Target, the IIA component of an N-acetylgalactosamine-specific PTS system from Mycoplasmatota: MKVDFIIVGHAKYPEGIKSVLEFVVGIEENVYTYNIDENNEINSLKTKLETHFNNDNAKVIIADIPGGSPHQKAMELAMNNKKQQVIVFGGLSTSAIIDTSIKALLLSPSDFETLKNNCKANFDNIASFTTYYSN

Starting design, a 64-residue minibinder: MLEFQKEFLSFFKKVEEYYKEKGEDPDIEVSDNGDSFVVVAIASSFDEFEEEYLELVKKREGVI

Here is the predicted structure of the unmutated complex.
């Protein structure tokens, strides 16, 4: 199945994540980025994101901040387009995003149920890779 | 966490619990390990909560 992998967030977050995917994984296609910044407000981001709901591709949307306005708008669009195949994440770590992109794009899942299960499996791994050290 | 993130988390936990009590898979997963907050949501699991979500979003309009 075809998948649109969509990264939304503040400032250069989306481009930063896309550049990591290009460098670390070698993914160069089907990754889209939309920003909130000085020149692009939340309604502009929503309008651009809506363009992905005019096709039958599955949508995997990665928002930078859980509960932030990009995440809220992605959820709103998913609810308004219930016939579309949509997965929304908020607050994934960089390593979880890398793994999600491989499972969504490189493995080429055959159907939405398989895509959904692959993406959900990352949830168990996310918390195990955050560490802290101090003197 | 910001207060709005706590409200958002609470809302999605409520939805998750509602469908799990009905014996359904809500396709919603929420993690709060004390350091991070991640929400995964898939559209079909919101049918009974759509209006409540839109009110939550409207209440917090203009937050990060």
């Amino acid at each position: 199945m075809k998948v649109d992998f969509i990264i939304v967030g503040h400032a250069k977050y989306p481009e930063g994540i896309k550049s990591v995917l290009e460098f670390v994984v070698g993914i160069e296609e089907n990754v889209y980025t939309y920003n909130i910044d000085e020149n692009n407000e939340i309604n502009s981001l929503k309008t651009k994101l809506e363009t992905h709901f005019n096709n039958d591709n599955a949508k995997v949307i990665i928002a930078d901040i859980p509960g932030g306005s990009p995440h809220q708008k992605a959820m709103e669009l998913a609810m308004n387009n219930k016939k579309q195949q949509v997965i929304v994440f908020g607050g994934l770590s960089t390593s979880a995003i890398i793994d999600t992109s491989i499972k969504a794009l490189l493995l080429s899942p055959s159907d939405f149920e398989t895509l959904k299960n692959n993406c959900k499996a990352n949830f168990d791994n996310i918390a195990s890779f955050t560490t802290y050290y101090s003197n | 966490m910001l207060e709005f993130q706590k409200e958002f988390l609470s809302f999605f936990k409520k939805v998750e619990e509602y469908y799990k009590e009905k014996g359904e898979d809500p396709d919603i997963e929420v993690s709060d390990n004390g350091d991070s907050f991640v929400v995964v949501a898939i559209a079909s699991s919101f049918d009974e909560f759509e209006e409540e979500y839109l009110e939550l979003v409207k209440k917090r309009e203009g937050v990060i």

The site centered on the edge of a target β-sheet. The binder's second strand paired with it through backbone hydrogen bonds to target V88 and G90. On one side, the binder's strands covered a hydrophobic patch formed by target I87, F89, L92, F112 and F123, bordered by K116 and K120. On the other, the binder's helices lay against the target helix carrying H71, Q72, M75 and M79, and against the loop at P66 and G67.

All structures and binding effects described here were predicted by computation, and none was measured. Each round mutated the template, meaning the best binder so far.

## Round 1: F4V + V39D

F4V + V39D came out far behind the starting design in the prediction and was dropped. Binder F4, in the first helix, had rested on target G67 and Q72, while V39, in the second strand, touched target H71 and paired with the G90 backbone. The variant could not be placed reliably. Burying a carboxylate beside the strand pairing was a plausible cause, as was losing the aromatic ring.

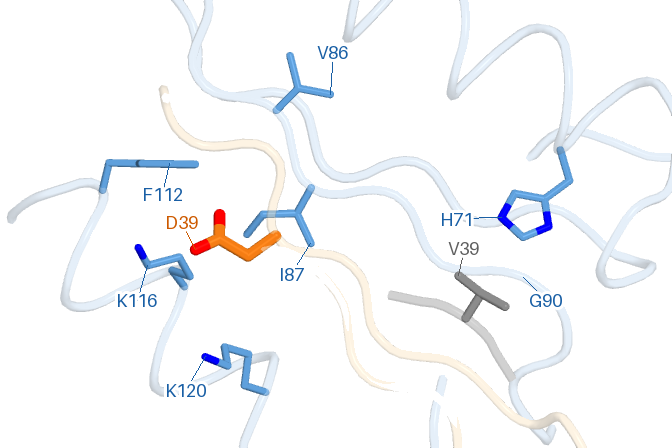
V39D overlaid on the template's pose near target H71 and G90, with the old side chain gray, the new one orange and target residues blue. Dashes in these pictures mark polar contacts in a single prediction; the description keeps to bonds found in a majority of the models.

## Round 2: A41I

A41I was predicted to impair binding and was not kept. In the binder's second strand, A41 had hydrogen-bonded to the backbone of target V88, with its methyl group against M75. Isoleucine gave no dependable binding geometry. A branched side chain probably needed more room than the paired strands and the target helix left.

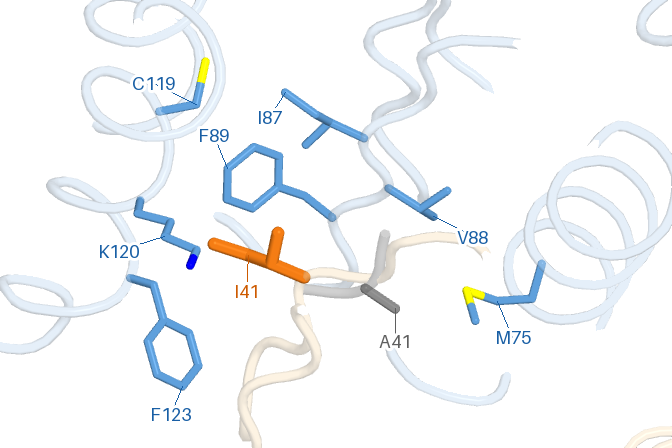
A41I with target M75, V88 and F89.

## Round 3: F12W

F12W left predicted binding about the same, so the template stood. Both rings reached from the binder's first helix to target M75. The larger indole appeared to fit but found no new partner.

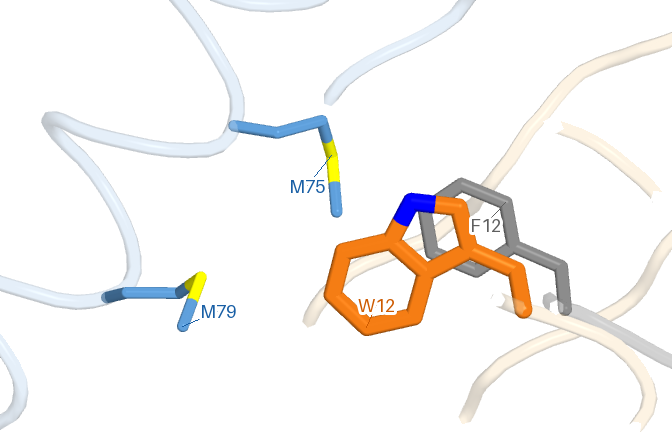
F12W with target M75 and M79.

## Round 4: F12L + V30F + F37N

F12L + V30F + F37N underperformed in silico and was discarded. Binder F12 had contacted target M75, V30 in the first strand had grazed target F123, and F37 in the second had covered target P66. No trustworthy complex emerged. Aromatic rings sit well against proline, so asparagine may have given up useful packing, but the mutations were not separated.

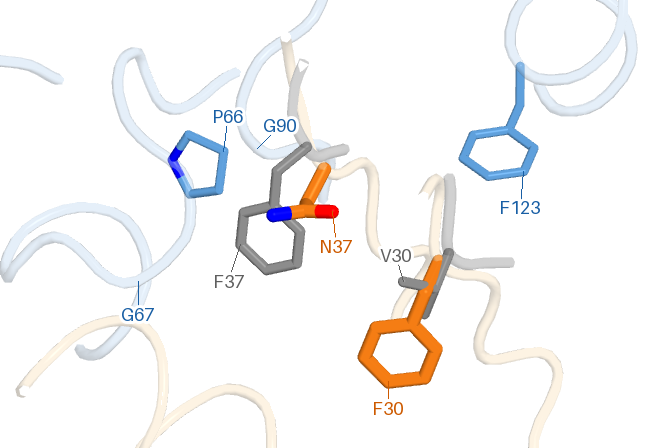
F37N and V30F with target P66, G67 and F123.

## Round 5: F8Y + F12I

F8Y + F12I came out behind in the prediction, leaving the template unchanged. In the binder's first helix, F8 had lain against target G67 and H71, and F12 against target M75. The variant's placement was uncertain. Either a hydroxyl without a partner or a β-branched residue less suited to a helix could have been responsible.

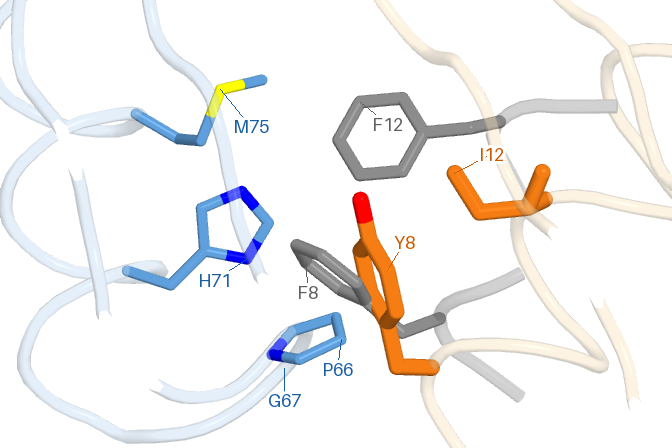
F8Y and F12I with target G67, H71 and M75.

## Round 6: E29A + Y53H + I64F

E29A + Y53H + I64F was predicted to impair binding and was set aside. Binder E29, in the first strand, had touched target K120 and F123. Binder Y53, in the third helix, had hydrogen-bonded to the target Q72 backbone and covered M75 and M79. The binder's terminal I64 had met target H10 and the S69 backbone. With separate regions altered and no reliable complex, the loss could not be assigned.

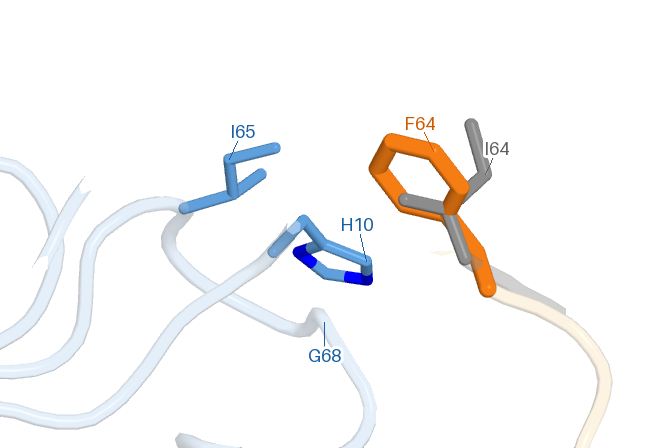
I64F with target H10, I65 and G68.

## Round 7: V40M + I42V + V57S

V40M + I42V + V57S outperformed the starting design in silico and became the template. In the binder's second strand, V40 had reached only target F89 and F123. Methionine kept both and added I87, K116, C119 and K120, suggesting that its long, flexible chain filled space between the target's strand and helix. Binder V42 retained target F112 and K116 but let go of I87. In the third helix, S57 replaced nonpolar contact with a hydrogen bond to target Q72, a natural partner for a hydroxyl.

Elsewhere, binder F12 shifted from target M75 to H71, while binder S31 and V39 lost target F123 and H71, respectively. The gain belonged to the set as a whole.

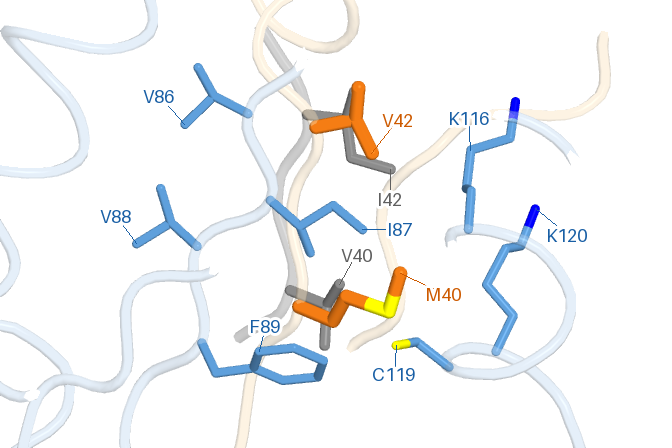
V40M and I42V with target I87, F89, K116, C119 and K120.

## Round 8: F12Q + D25S + A43I

F12Q + D25S + A43I fell far behind the new template in the prediction and was dropped. Binder F12 had touched target H71, and D25, in a loop, had formed a salt bridge with target K120. Binder A43 had sat against target A78 while bonding to the V86 backbone. The variant had no convincing placement. Lost aromatic packing, lost charge pairing and crowding at the end of the strand were all possible causes.

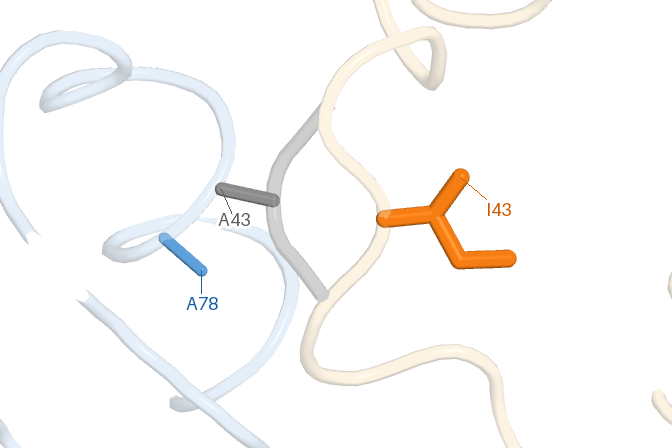
A43I overlaid on the template's pose, beside target A78.

## Round 9: E29L + V38I

E29L + V38I was predicted to improve binding, and both mutations were carried forward. Binder L29 met target K120 and F123 as glutamate had, but leucine plausibly better matched the aromatic ring and the lysine's hydrocarbon stem. On the neighboring strand, I38 kept target G91, L92, F123 and A127 and added I126. Binder S31 also regained target F123.

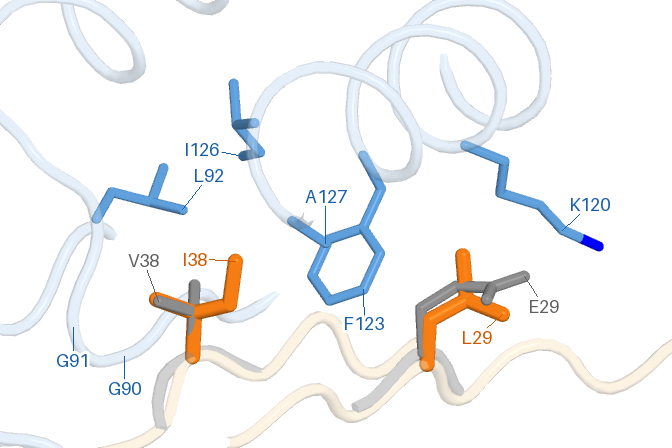
V38I and E29L with target L92, K120, F123, I126 and A127.

## Round 10: F46L

F46L came out ahead in the prediction and entered the template. This position in the binder's second helix contacted target M75 and M79 both before and after, so the contacts alone did not explain the gain. Leucine may simply have fitted against the methionines more easily than a flat, rigid ring.

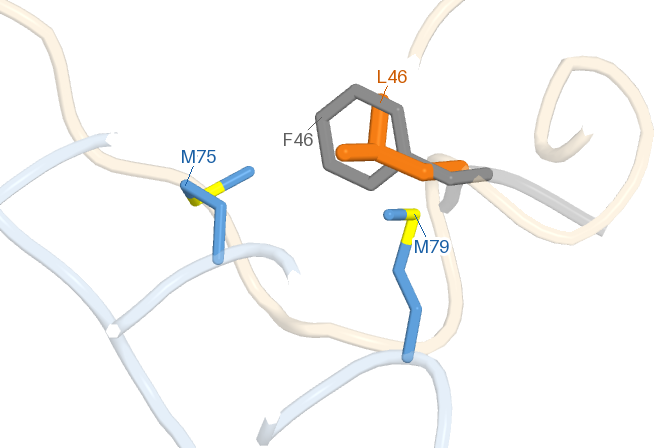
F46L with target M75 and M79.

## Round 11: F12Y

F12Y ran level with the template in silico and was not adopted. Tyrosine leaned on target H71 just as phenylalanine did. Together with round 3, this suggested that binder position 12 accepted different aromatic rings without benefiting from their polar groups.

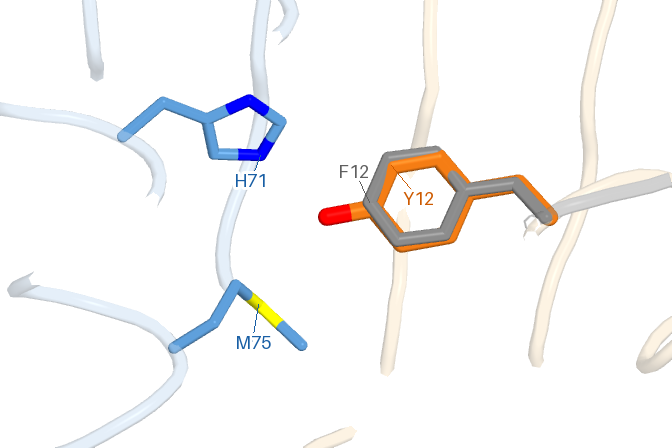
F12Y with target H71 and M75.

## Round 12: I28V + S31T + I38V

I28V + S31T + I38V outperformed the template in silico and replaced it. In the binder's first strand, position 28 had no persistent target contact in either form, while S31T moved from target F123 to A127. Restoring V38 gave up target I126. Binder A43 gained packing with target V86, and binder L54 lost target E76.

Threonine's preference for β-strands may have helped, though it was not tested alone. The reversal at position 38 indicated that the extra contact from round 9 was dispensable here.

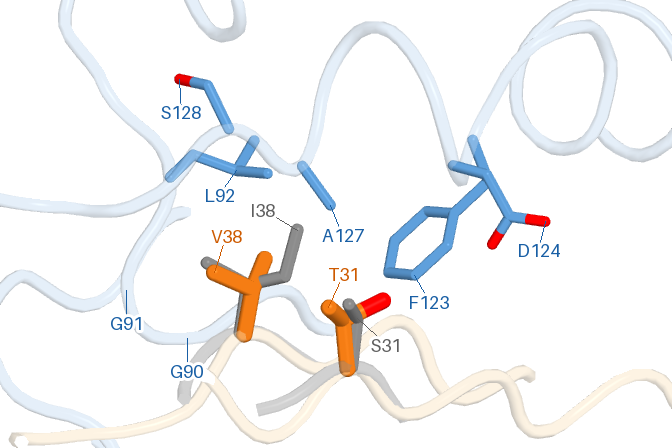
I38V and S31T with target G91, L92, F123 and A127.

## Round 13: E50R

E50R made little difference to predicted binding, and the template kept glutamate. In the binder's third helix, arginine traded a salt bridge with target K82 for a hydrogen bond to N80 and still touched M79. Binder L54 regained target E76. The salt bridge seemed either minor or offset by the new contacts.

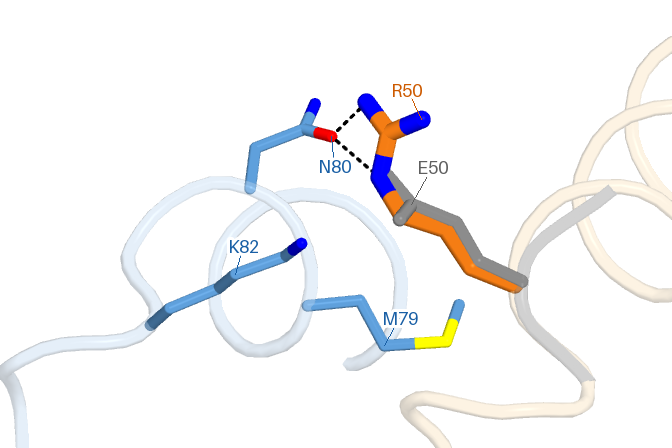
E50R with target M79, N80 and K82.

## Round 14: Y53H

Y53H alone was predicted to impair binding severely and was rejected. Tyrosine had spanned target M75 and M79 while hydrogen-bonding to the Q72 backbone, and with histidine no reliable complex formed. The shorter, more polar ring probably could not serve both roles. This mutation may therefore also have contributed to the loss in round 6.

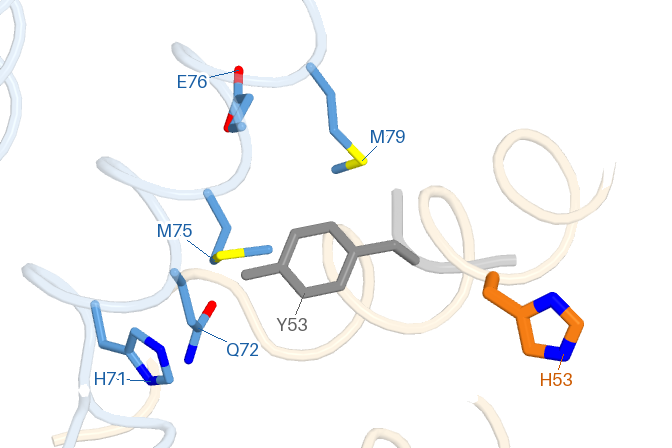
Y53H overlaid on the template's pose, with target Q72, M75 and M79.

## Round 15: L29E + T31S + V39E

L29E + T31S + V39E came out far behind in the prediction and was discarded. Binder E29 kept target F123 but lost K120 and sat near the like-charged D124, while binder S31 only brushed target F123 and A127. Binder E39 retained the strand pairing and added hydrogen bonds to target H71 and the G90 backbone, and binder S57 gained one to target E76. However, binder V38 lost target L92, and Y53 lost its bond to target Q72.

The new hydrogen bonds apparently did not repay the lost contacts and the cost of bringing acids into the interface.

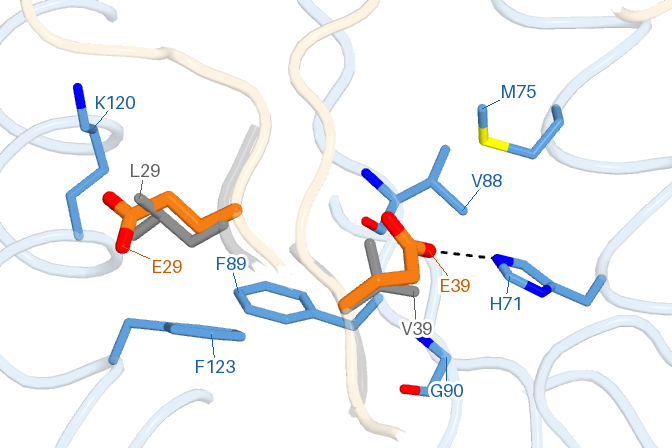
V39E and L29E with target H71, G90, K120 and F123.

## Round 16: L29E + M40V + R60Y

L29E + M40V + R60Y underperformed by a wide margin in silico, and the template held. This time binder E29 formed a salt bridge with target K120, but V40 withdrew from target I87, C119 and K120, keeping only F89 and F123. Binder position 60, in the third helix, merely skimmed target Q72 either way. Undoing these earlier hydrophobic mutations seemed to cost more than a surface salt bridge could return.

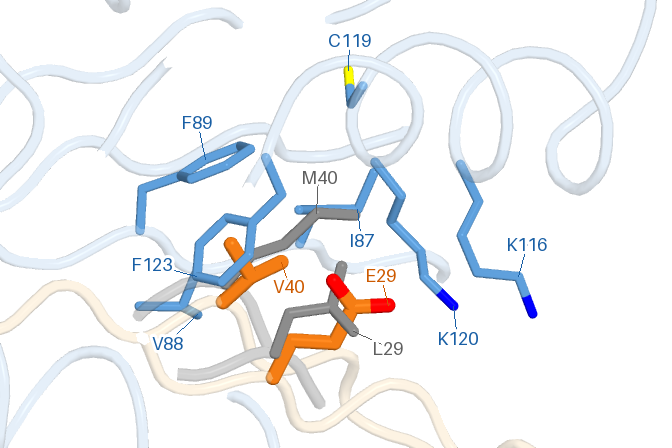
M40V and L29E with target I87, F89, C119, K120 and F123.

## Round 17: L29A

L29A was predicted to impair binding, so leucine stayed. Alanine still touched target F123 but no longer reached K120. As a single mutation introducing no charge, it suggested that leucine's nonpolar bulk was useful in itself.

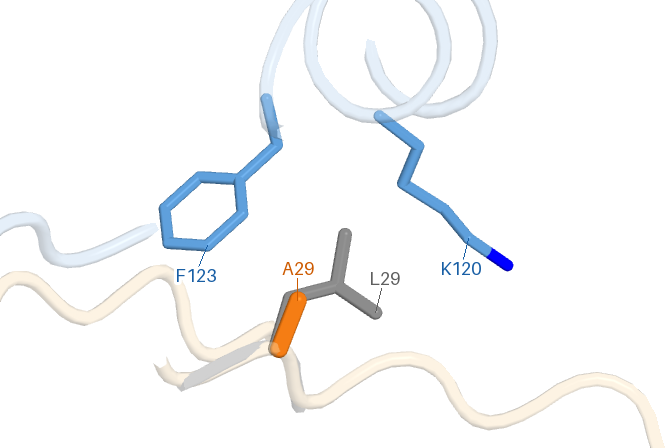
L29A with target K120 and F123.

## Round 18: F4M + Q5L + F37L

F4M + Q5L + F37L landed far behind in the prediction and was not kept. All three binder positions had faced one target loop: F4 lay on target G67, F37 covered target P66, and Q5 hydrogen-bonded to that proline's backbone. The variant could not be positioned with confidence. Leucine's side chain cannot make that bond, and flat rings may suit a proline-glycine surface better, but the individual effects remained unresolved.

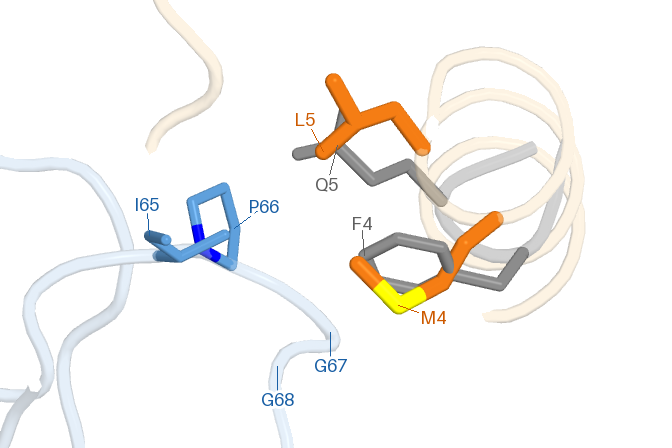
F4M and Q5L overlaid on the template's pose, with target P66 and G67.

## The resulting design

The best design was the template from round 12: MLEFQKEFLSFFKKVEEYYKEKGEDPDVLVTDNGDSFVVMAVASSLDEFEEEYLELSKKREGVI

It carried I28V + E29L + S31T + V40M + I42V + F46L + V57S and came out far ahead of the start in the prediction, with a confidently modelled interface.

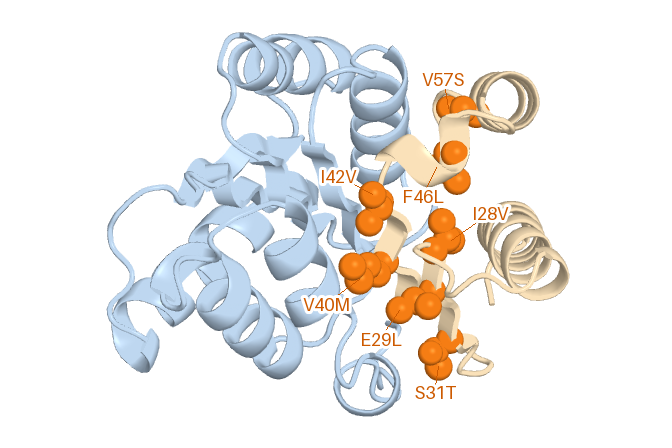
The whole final complex, with the target pale blue, the binder pale orange and side chains that differ from the start as orange spheres.

## What the target wants

The predictions favored a binder strand paired with the target's sheet edge, with binder V39, A41 and A43 bonded to the backbones of target G90, V88 and V86. Around target F89, K120 and F123, they favored nonpolar reach: leucine at binder position 29 and, on evidence from combined mutations, methionine at 40, with valine sufficient at 38 and 42. Against target M75 and M79, they preferred leucine to phenylalanine at binder position 46, and strongly preferred tyrosine to histidine at 53.

The best design also kept binder F4, Q5, F8 and F37 on the target's P66 and G67 loop, and binder D25 and D27 by the bordering lysines. Binder position 12 tolerated each aromatic ring tried, and 50 tolerated charge reversal.

The predictions argued against branched bulk at binder position 41 and against shortening 29 or 53. Less directly, since these mutations came in groups, they disfavored acids at 29 and 39, bulk at 43, a nonaromatic residue at 12, and removal of the rings facing the target loop.